# Antibody Fv variants against a RelE/ParE family toxin

The target was a bacterial type II toxin-antitoxin system RelE/ParE family toxin.

Target sequence: MKVEYHPAVEKELREIIKYYNGCAAGLGSDFLVEFEKQVASIISNPFLWVEIEKGVRRTLLRRFPYVIYFRIVNPGLLRITVVKHQRRHPRFGRR

Starting Fv, numbered sequentially along each chain: VH: QVQLQQSGTELKKPGASVKISCKATGYTFTNYEIEWIKQRPGHGLEWIGEIMPANGITNYNENFKGKATFTANTSSNTVYMQLSSLTSEDSAVYYCARYDIDDAKTYWGQGTLVTVSA VL: DIVMTQSQKFMSTSVGDRVSVTCKASQNIDDELAWYQEKPGQSPKTLIYSATSRASGVPDRFTGSASGTDFTLTITNVQSEDLAEYFCQQVDDFVLTFGGGTKLEIK

The two are predicted to dock like this:
């Protein structure tokens, strides 16, 4: 299964990593490691998470209060659409 | 069902400290932040800060740095806020709260009254 | 920190009226704003999230709106049980902040 990222996710990751590195050295890297592990979990069983809106699914990170939103575009393609704090309510649109 | 149960009323003298507990039930404790809010008559609601139990990372409002300290015990699903060097300005009701992503509501504890008087 | 300003500290109205509580953010926060209701003797409750979305169980006479950094909670057909203090909160930043609150009194 191929994984693509919406362009906004790169900016979101940079902002989150910058925040956590300001909290403690290396904490931004810890966030990124957990993010990548969770993406791997999505790839291994993407239907494990139920839809919250038509076509949109989400998963919580274990150690950080952040959510990965994603779509199963087709049987071979997964799209990571949003990475945001649990309190933020993203607008998905065409993402 | 999400419940946040706070410790009881505290009566303290100036210069003392106090530690308020907030026991969480009805959800996966380590997945969600707990935040703390101060309420004094005439001052509305003031966000003190928050703690992520899974990693212990805290985030404080600048006005409460040095005043408030958060800790969490993941064995007992309990967070704590300690207030140091108490003054009459610290007399307030203090709430713990947790945002629920599923219904987009914040769930509040019942509040803990702290009274500081000579 | 993002400053949230509720310039109206106190408002008085009558049953059946329409009132608007305002809140201004010191910078762009998109729609990352919540409104809370605190009735006497009760903990605050969520009324509105995402600036315009009603929380479950909230009557449709409560509506939220936004224009730039100006946010409004409108209560139509005010009822006696709407006696409360109303707070806005921004949730855009890593440090959250509340408005100073607006007390609504019902004649």
């Amino acid at each position: 299964m191929k994984v693509e990222y919406h362009p906004a996710v790169e900016k979101e990751l940079r902002e989150i990593i910058k925040y956590y590195n300001g909290c403690a050295a290396g904490l931004g890297s810890d966030f990124l490691v957990e993010f990548e592990k969770q993406v791997a979990s999505i790839i291994s069983n993407p239907f494990l998470w139920v839809e919250i809106e038509k076509g949109v699914r989400r998963t919580l990170l274990r150690r950080f209060p952040y959510v990965i939103y994603f779509r199963i575009v087709n049987p071979g393609l997964l799209r990571i659409t949003v990475v945001k704090h649990q309190r933020r309510h993203p607008r998905f649109g065409r993402r | 069902q999400v419940q946040l149960q706070q410790s009881g009323t505290e009566l303290k003298k100036p210069g003392a400290s106090v530690k308020i507990s907030c026991k969480a039930t009805g959800y996966t404790f380590t997945n969600y932040e707990i935040e703390w809010i101060k309420q004094r008559p005439g001052h509305g609601l003031e966000w003190i800060g928050e703690i992520m139990p899974a990693n212990g990372i805290t985030n404080y409002n600048e006005n409460f740095k040095g005043k408030a300290t958060f800790t969490a015990n993941t064995s007992s699903n309990t967070v704590y806020m300690q207030l140091s060097s108490l003054t009459s300005e610290d007399s307030a009701v203090y709430y713990c709260a947790r945002y629920d992503i599923d219904d987009a509501k914040t769930y509040w504890g019942q509040g803990t009254l702290v009274t500081v008087s000579a | 920190d993002i400053v949230m300003t509720q310039s109206q500290k106190f408002m008085s109205t009558s049953v059946g009226d329409r009132v608007s509580v305002t809140c201004k953010a010191s910078q762009n926060i998109d729609d990352e704003l919540a409104w809370y209701q605190e009735k006497p003797g009760q903990s605050p409750k969520t009324l509105i999230y995402s600036a315009t979305s009603r929380a479950s169980g909230v009557p449709d006479r409560f509506t939220g709106s936004a224009s730039g950094t100006d946010f409004t909670l409108t209560i139509t057909n005010v009822q006696s049980e709407d006696l409360a203090e109303y707070f806005c909160q921004q949730v855009d930043d890593f440090v959250l902040t509340f408005g100073g609150g607006t007390k609504l009194e019902i004649k």

All structures and binding outcomes here are computed predictions, with no affinity measurements behind them.

## 1. Heavy N55F/I101L

Heavy Asn55 in CDR-H2 hydrogen-bonded to the backbone of target Arg63, and heavy Ile101 in CDR-H3 packed against target Arg58, Val67 and Gln86. Together, the changes were predicted to enhance affinity, and the mutant became the current lead.

Phe55 lay against target Leu27, Arg63 and Phe64, while Leu101 kept the isoleucine's partners. Heavy Thr30 also gained a hydrogen bond to the target Arg62 backbone. Added nonpolar contact may have helped, but neither change could be credited alone.

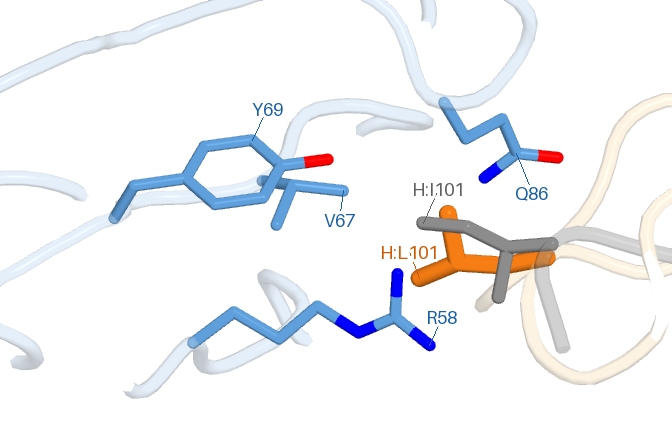
Heavy I101L with target Arg58, Val67, Tyr69 and Gln86, showing the old side chain in gray, the new one in orange and the target's residues in blue. Dashes in these pictures mark polar contacts in a single prediction; the text counts only contacts that most of the models share.

## 2. Light D31V

Light Asp31 in CDR-L1 formed a salt bridge with target Arg91. Put simply, the mutant was predicted to hold the target about as tightly as the current lead, and it was not retained.

Val31 only grazed Arg91, and light Glu32 gained a hydrogen bond to the target His89 backbone. The salt bridge apparently contributed little, or its loss was offset.

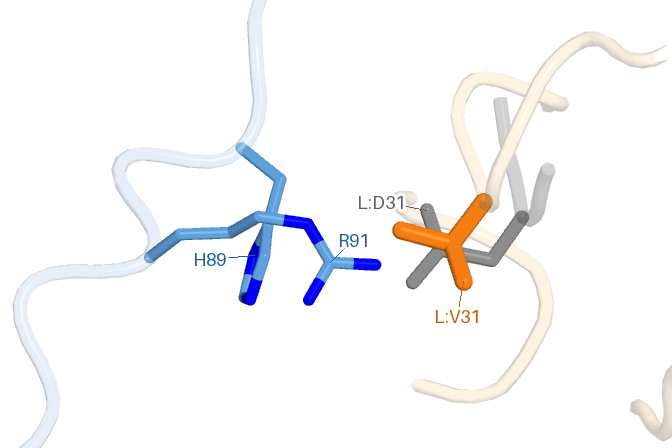
Light D31V with target His89 and Arg91.

## 3. Heavy N59F

Heavy Asn59 in CDR-H2 hydrogen-bonded to Tyr19 on a target helix. For this mutant, the predicted strength of binding shrank, so Asn59 stayed.

Phe59 hardly reached Tyr19. The change probably gave up a hydrogen bond without gaining useful ring packing in return.

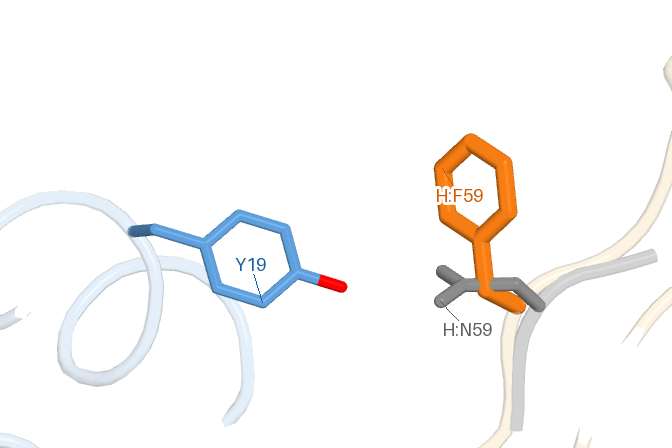
Heavy N59F with target Tyr19.

## 4. Light V91E

Light Val91 in CDR-L3 hydrogen-bonded through its backbone to target Arg88. Judged against the current lead, V91E conferred essentially no change in predicted binding and was set aside.

Glu91 kept the backbone bond but formed no salt bridge with the nearby target arginines. Light Glu32 gained hydrogen bonds to target His89, while some packing was lost, including that of light Tyr49 on His89. These shifts may have cancelled out.

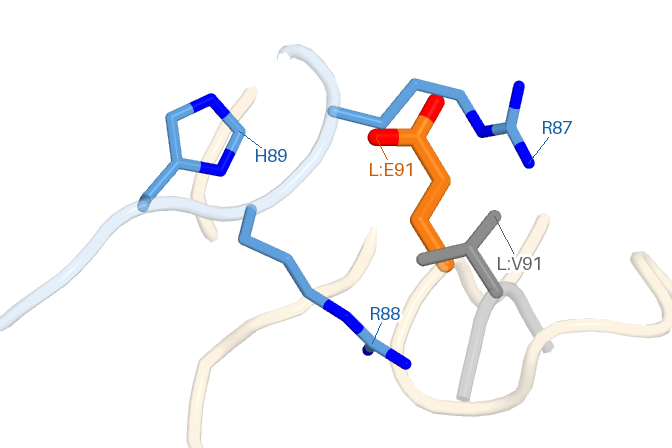
Light V91E with target Arg87, Arg88 and His89.

## 5. Heavy L101E

Heavy Leu101 rested against target Arg58, Val67 and Gln86. The mutant's computed affinity was lower than that of the current lead, which was kept.

Glu101 still touched Gln86 but lost Val67, and it met Arg58 through a backbone hydrogen bond instead of a salt bridge. Despite the arginine, this patch seemed to suit a nonpolar side chain.

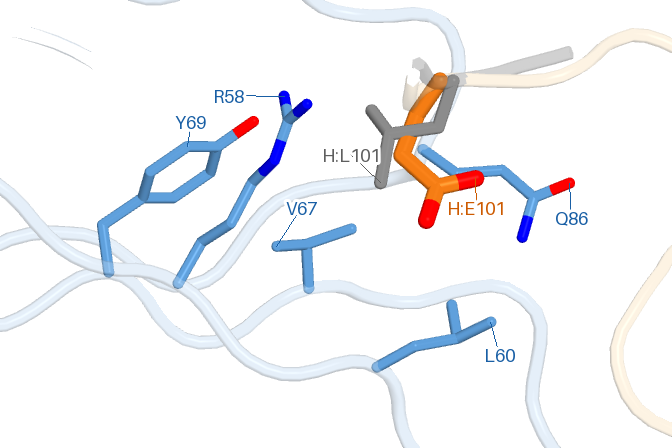
Heavy L101E with target Arg58, Leu60, Val67, Tyr69 and Gln86.

## 6. Heavy F55Y/N59R

Heavy Phe55 packed against target Leu27, Arg63 and Phe64, and heavy Asn59 hydrogen-bonded to target Tyr19. The pair of changes was predicted to reduce affinity and was dropped.

Tyr55 kept the packing and added a hydrogen bond to Arg63, while Arg59 both bonded to and lay against Tyr19. These contacts did not explain the decline. Extra positive charge near an arginine-rich surface was one possible cause, but the changes were not tested separately.

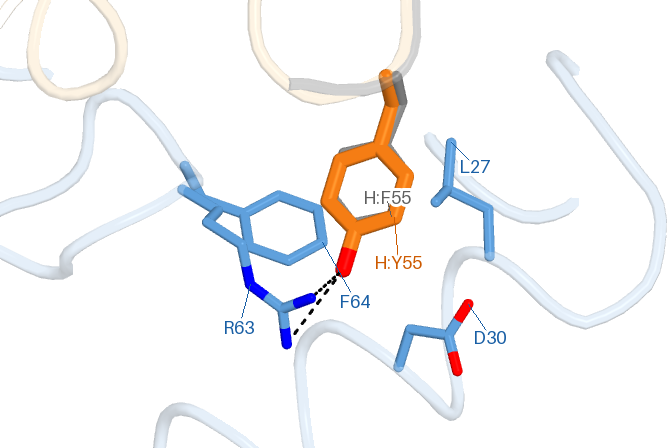
Heavy F55Y with target Leu27, Asp30, Arg63 and Phe64.

## 7. Heavy Y32K

Heavy Tyr32 in CDR-H1 lay against target Leu60 and Gln86. In the model, Y32K made the antibody stick less tightly than the current lead, so the tyrosine remained.

Lys32 hydrogen-bonded to Gln86 but lost Leu60. A flexible, charged side chain was probably a poor substitute for a broad ring against that leucine.

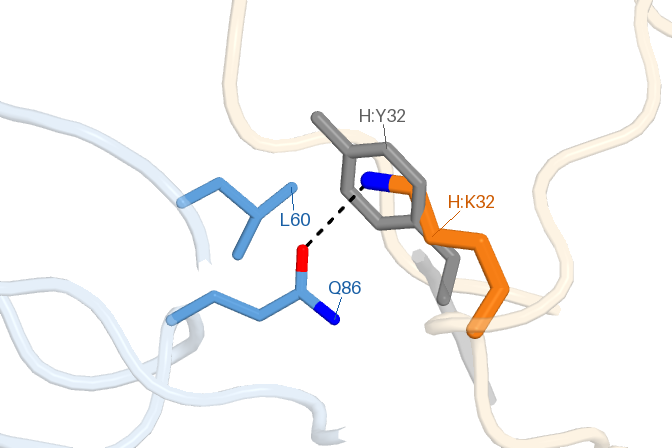
Heavy Y32K with target Leu60 and Gln86.

## 8. Heavy Y32H and light V91T

Heavy Tyr32 packed against target Leu60 and Gln86, and the backbone of light Val91 bonded to target Arg88. With both changes, predicted binding weakened, and neither was carried forward.

His32 only brushed Gln86, and Thr91 packed against target Arg87 without the Arg88 bond. Heavy Thr30 and Asn31 also lost their hydrogen bonds to target Arg62 and Gln86, respectively. A loosened CDR-H1 would fit the Y32K result, although V91T may have contributed.

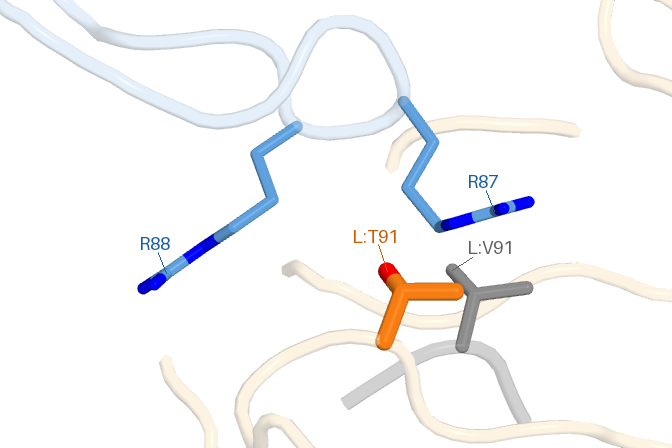
Light V91T with target Arg87 and Arg88.

## 9. Light F94Y

Light Phe94 in CDR-L3 rested on target Tyr19. Compared with the current lead, F94Y left predicted binding about the same and was not adopted.

Tyr94 preserved the packing and added a hydrogen bond to target Tyr66. That bond may merely have repaid the cost of removing water from the new hydroxyl.

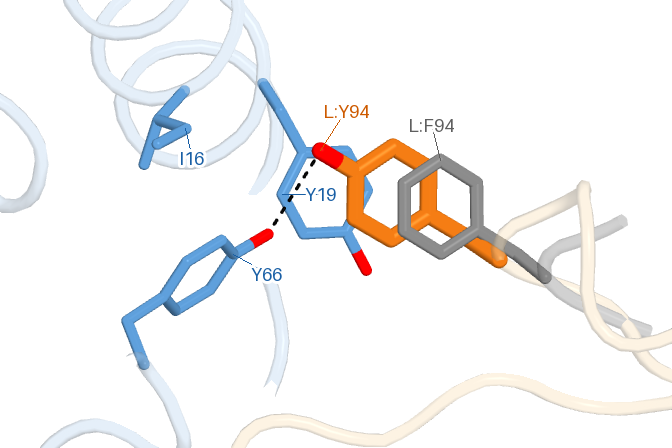
Light F94Y with target Ile16, Tyr19 and Tyr66.

## 10. Light D31E

Light Asp31 was paired with target Arg91 in a salt bridge. The mutant's modelled affinity was about the same as that of the current lead, which stood.

The longer Glu31 kept the bridge, and light Glu32 again bonded to the target His89 backbone. Together with D31V, this suggested a permissive position.

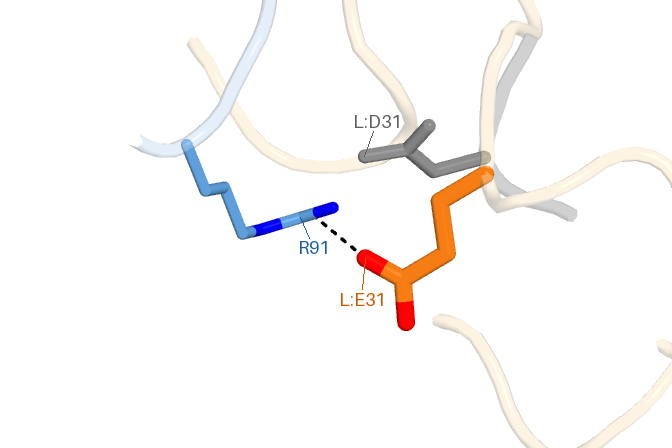
Light D31E with target Arg91.

## 11. Heavy N31G/A54K

Heavy Asn31 in CDR-H1 touched target Leu60 and bonded through its backbone to target Gln86, while heavy Ala54 in CDR-H2 packed against target Arg63. The combination was predicted to reduce affinity sharply and was discarded.

Gly31 only skimmed the target loop from Arg62 to Pro65, Lys54 found no stable partner, and heavy Thr30 lost its bond to the target Arg62 backbone. Glycine may have loosened CDR-H1, and lysine may have been repelled by the loop's arginines. Their separate effects were unresolved.

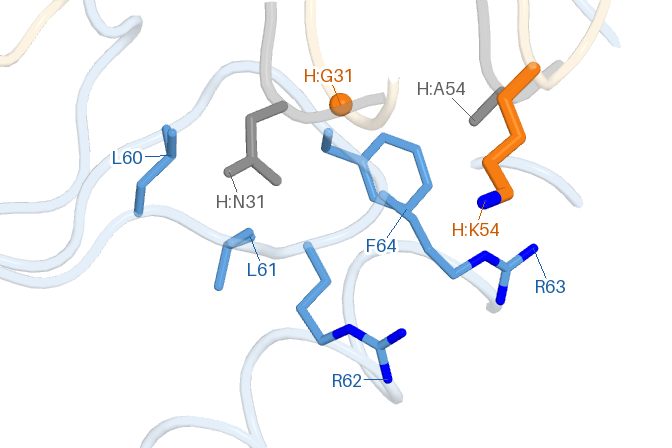
Heavy N31G/A54K with target Leu60, Leu61, Arg62, Arg63 and Phe64.

## 12. Heavy E33A

Heavy Glu33 in CDR-H1 packed against target Pro65, hydrogen-bonded to target His85 and formed a salt bridge with target Arg87. E33A was predicted to make the antibody hold the target more tightly, and the mutant became the current lead.

The binding pose shifted. Ala33 kept the Pro65 contact and bonded through its backbone to target Gln86. Heavy Glu50 exchanged its salt bridge with Arg87 for packing and a hydrogen bond with His85, and heavy Met52 gained contact with target Arg63. Removing a bulky charge close to Glu50 may have allowed a better fit, outweighing the lost salt bridges.

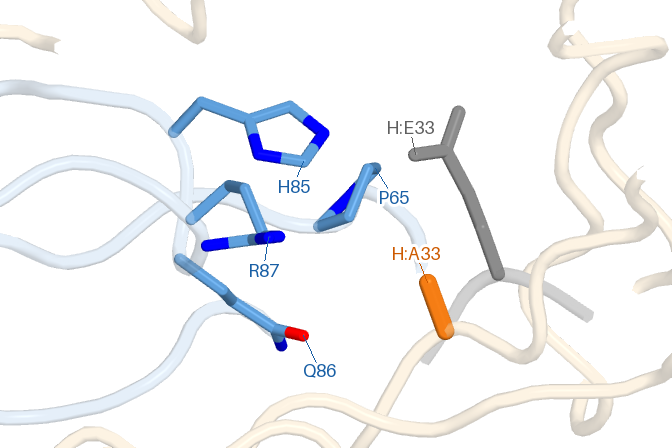
Heavy E33A with target Pro65, His85, Gln86 and Arg87.

## 13. Light D31N

In the current lead, light Asp31 both packed against target Arg91 and formed a salt bridge with it. With D31N, the predicted strength of binding persisted, and the change was not kept.

Asn31 made no lasting contact with the target. As with valine, losing the charge cost little, perhaps because the bridge was exposed to solvent.

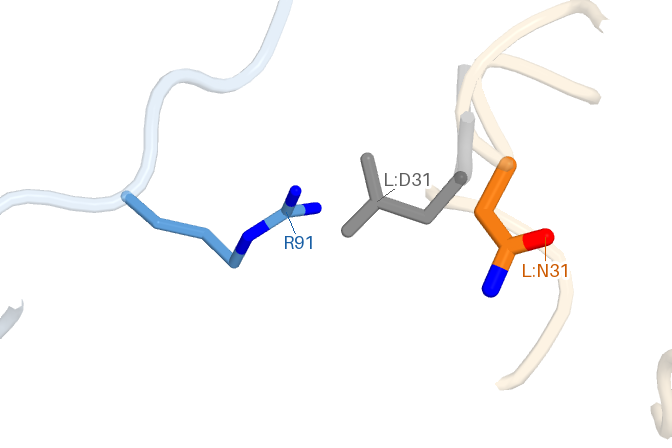
Light D31N with target Arg91.

## 14. Light L96P

Light Leu96 in CDR-L3 packed against target Arg87. Judged against the current lead, L96P conferred improved predicted binding, and the mutant took its place.

Pro96 still touched Arg87. Heavy Glu50 regained its salt bridge to that arginine, light Glu32 gained one to target Lys84, and heavy Leu101 regained contact with target Val67. Hydrogen bonds from light Tyr36 and Gln89 to Arg87, and from the light Asp93 backbone to target Arg88, were lost. The compact, rigid proline may have reshaped the space around Arg87 in favor of charge pairing.

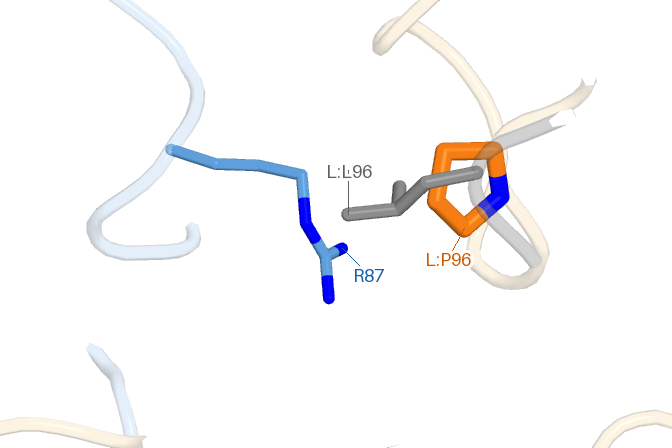
Light L96P with target Arg87.

## 15. Heavy L101M

Heavy Leu101 lay against target Arg58, Val67 and Gln86. The mutant's computed affinity roughly matched that of the current lead, so leucine was retained.

Met101 kept those partners and also reached target Leu60. Nonpolar character appeared to matter more here than extra reach.

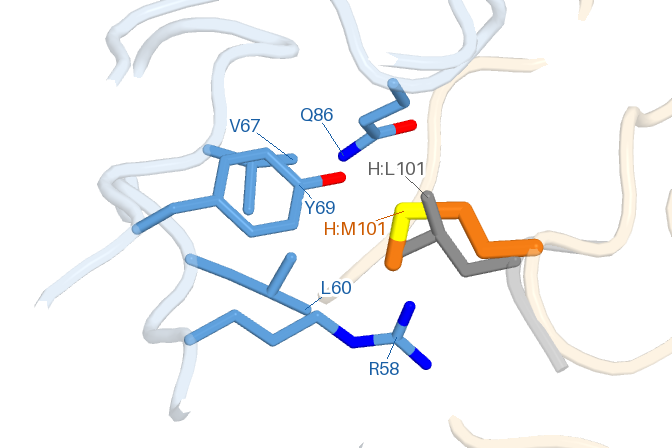
Heavy L101M with target Arg58, Leu60, Val67, Tyr69 and Gln86.

## 16. Heavy F55N

Heavy Phe55 by now packed against target Arg62 and Arg63. Restoring the original asparagine was predicted to be roughly affinity-neutral, and Phe55 stayed.

Asn55 made only marginal contact with Arg63, so the ring seemed dispensable in this background. Because the pose had shifted, this did not establish which change had helped in the first mutant.

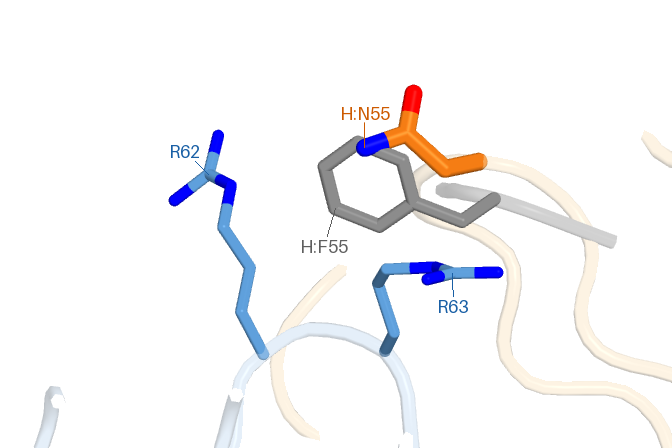
Heavy F55N with target Arg62 and Arg63.

## Final design and what the target favors

The best design overall carried heavy E33A/N55F/I101L and light L96P. Its predicted binding was far better than that of the starting Fv, and its interface was modelled with confidence.

Final sequence: VH: QVQLQQSGTELKKPGASVKISCKATGYTFTNYAIEWIKQRPGHGLEWIGEIMPAFGITNYNENFKGKATFTANTSSNTVYMQLSSLTSEDSAVYYCARYDLDDAKTYWGQGTLVTVSA VL: DIVMTQSQKFMSTSVGDRVSVTCKASQNIDDELAWYQEKPGQSPKTLIYSATSRASGVPDRFTGSASGTDFTLTITNVQSEDLAEYFCQQVDDFVPTFGGGTKLEIK

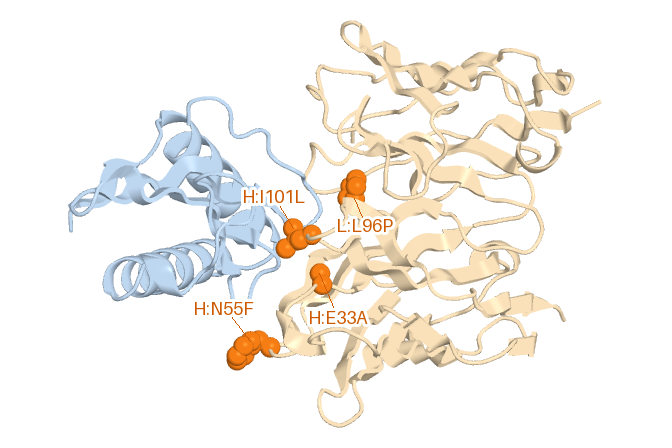
The whole final complex, with the target in pale blue, the antibody in pale orange and side chains that differ from the start as orange spheres.

The predictions favored acidic partners for the target's basic residues. Heavy Glu35 and Glu50 paired with target Arg87, light Glu32 with target Lys84 and Arg88, light Asp92 with target Arg88, and heavy Asp102 with target Arg58, although these acids were not themselves varied. More acid was not always better: alanine was preferred to glutamate at heavy 33, and glutamate at light 91 added nothing. Proline was preferred to leucine at light 96, beside target Arg87.

Packing carried much of the remaining interface. The models favored tyrosine at heavy 32 against target Leu60, and leucine or methionine at heavy 101 against target Val67. Near target Tyr19, they favored a hydrogen-bonding asparagine at heavy 59 and accepted phenylalanine or tyrosine at light 94. Light 31, and heavy 55 in the final background, tolerated substitution.

The predictions argued against glutamate at heavy 101, lysine at heavy 32, phenylalanine at heavy 59 and, most strongly, heavy N31G/A54K. Every mutant that introduced lysine or arginine was predicted to bind less well, though some carried a second change.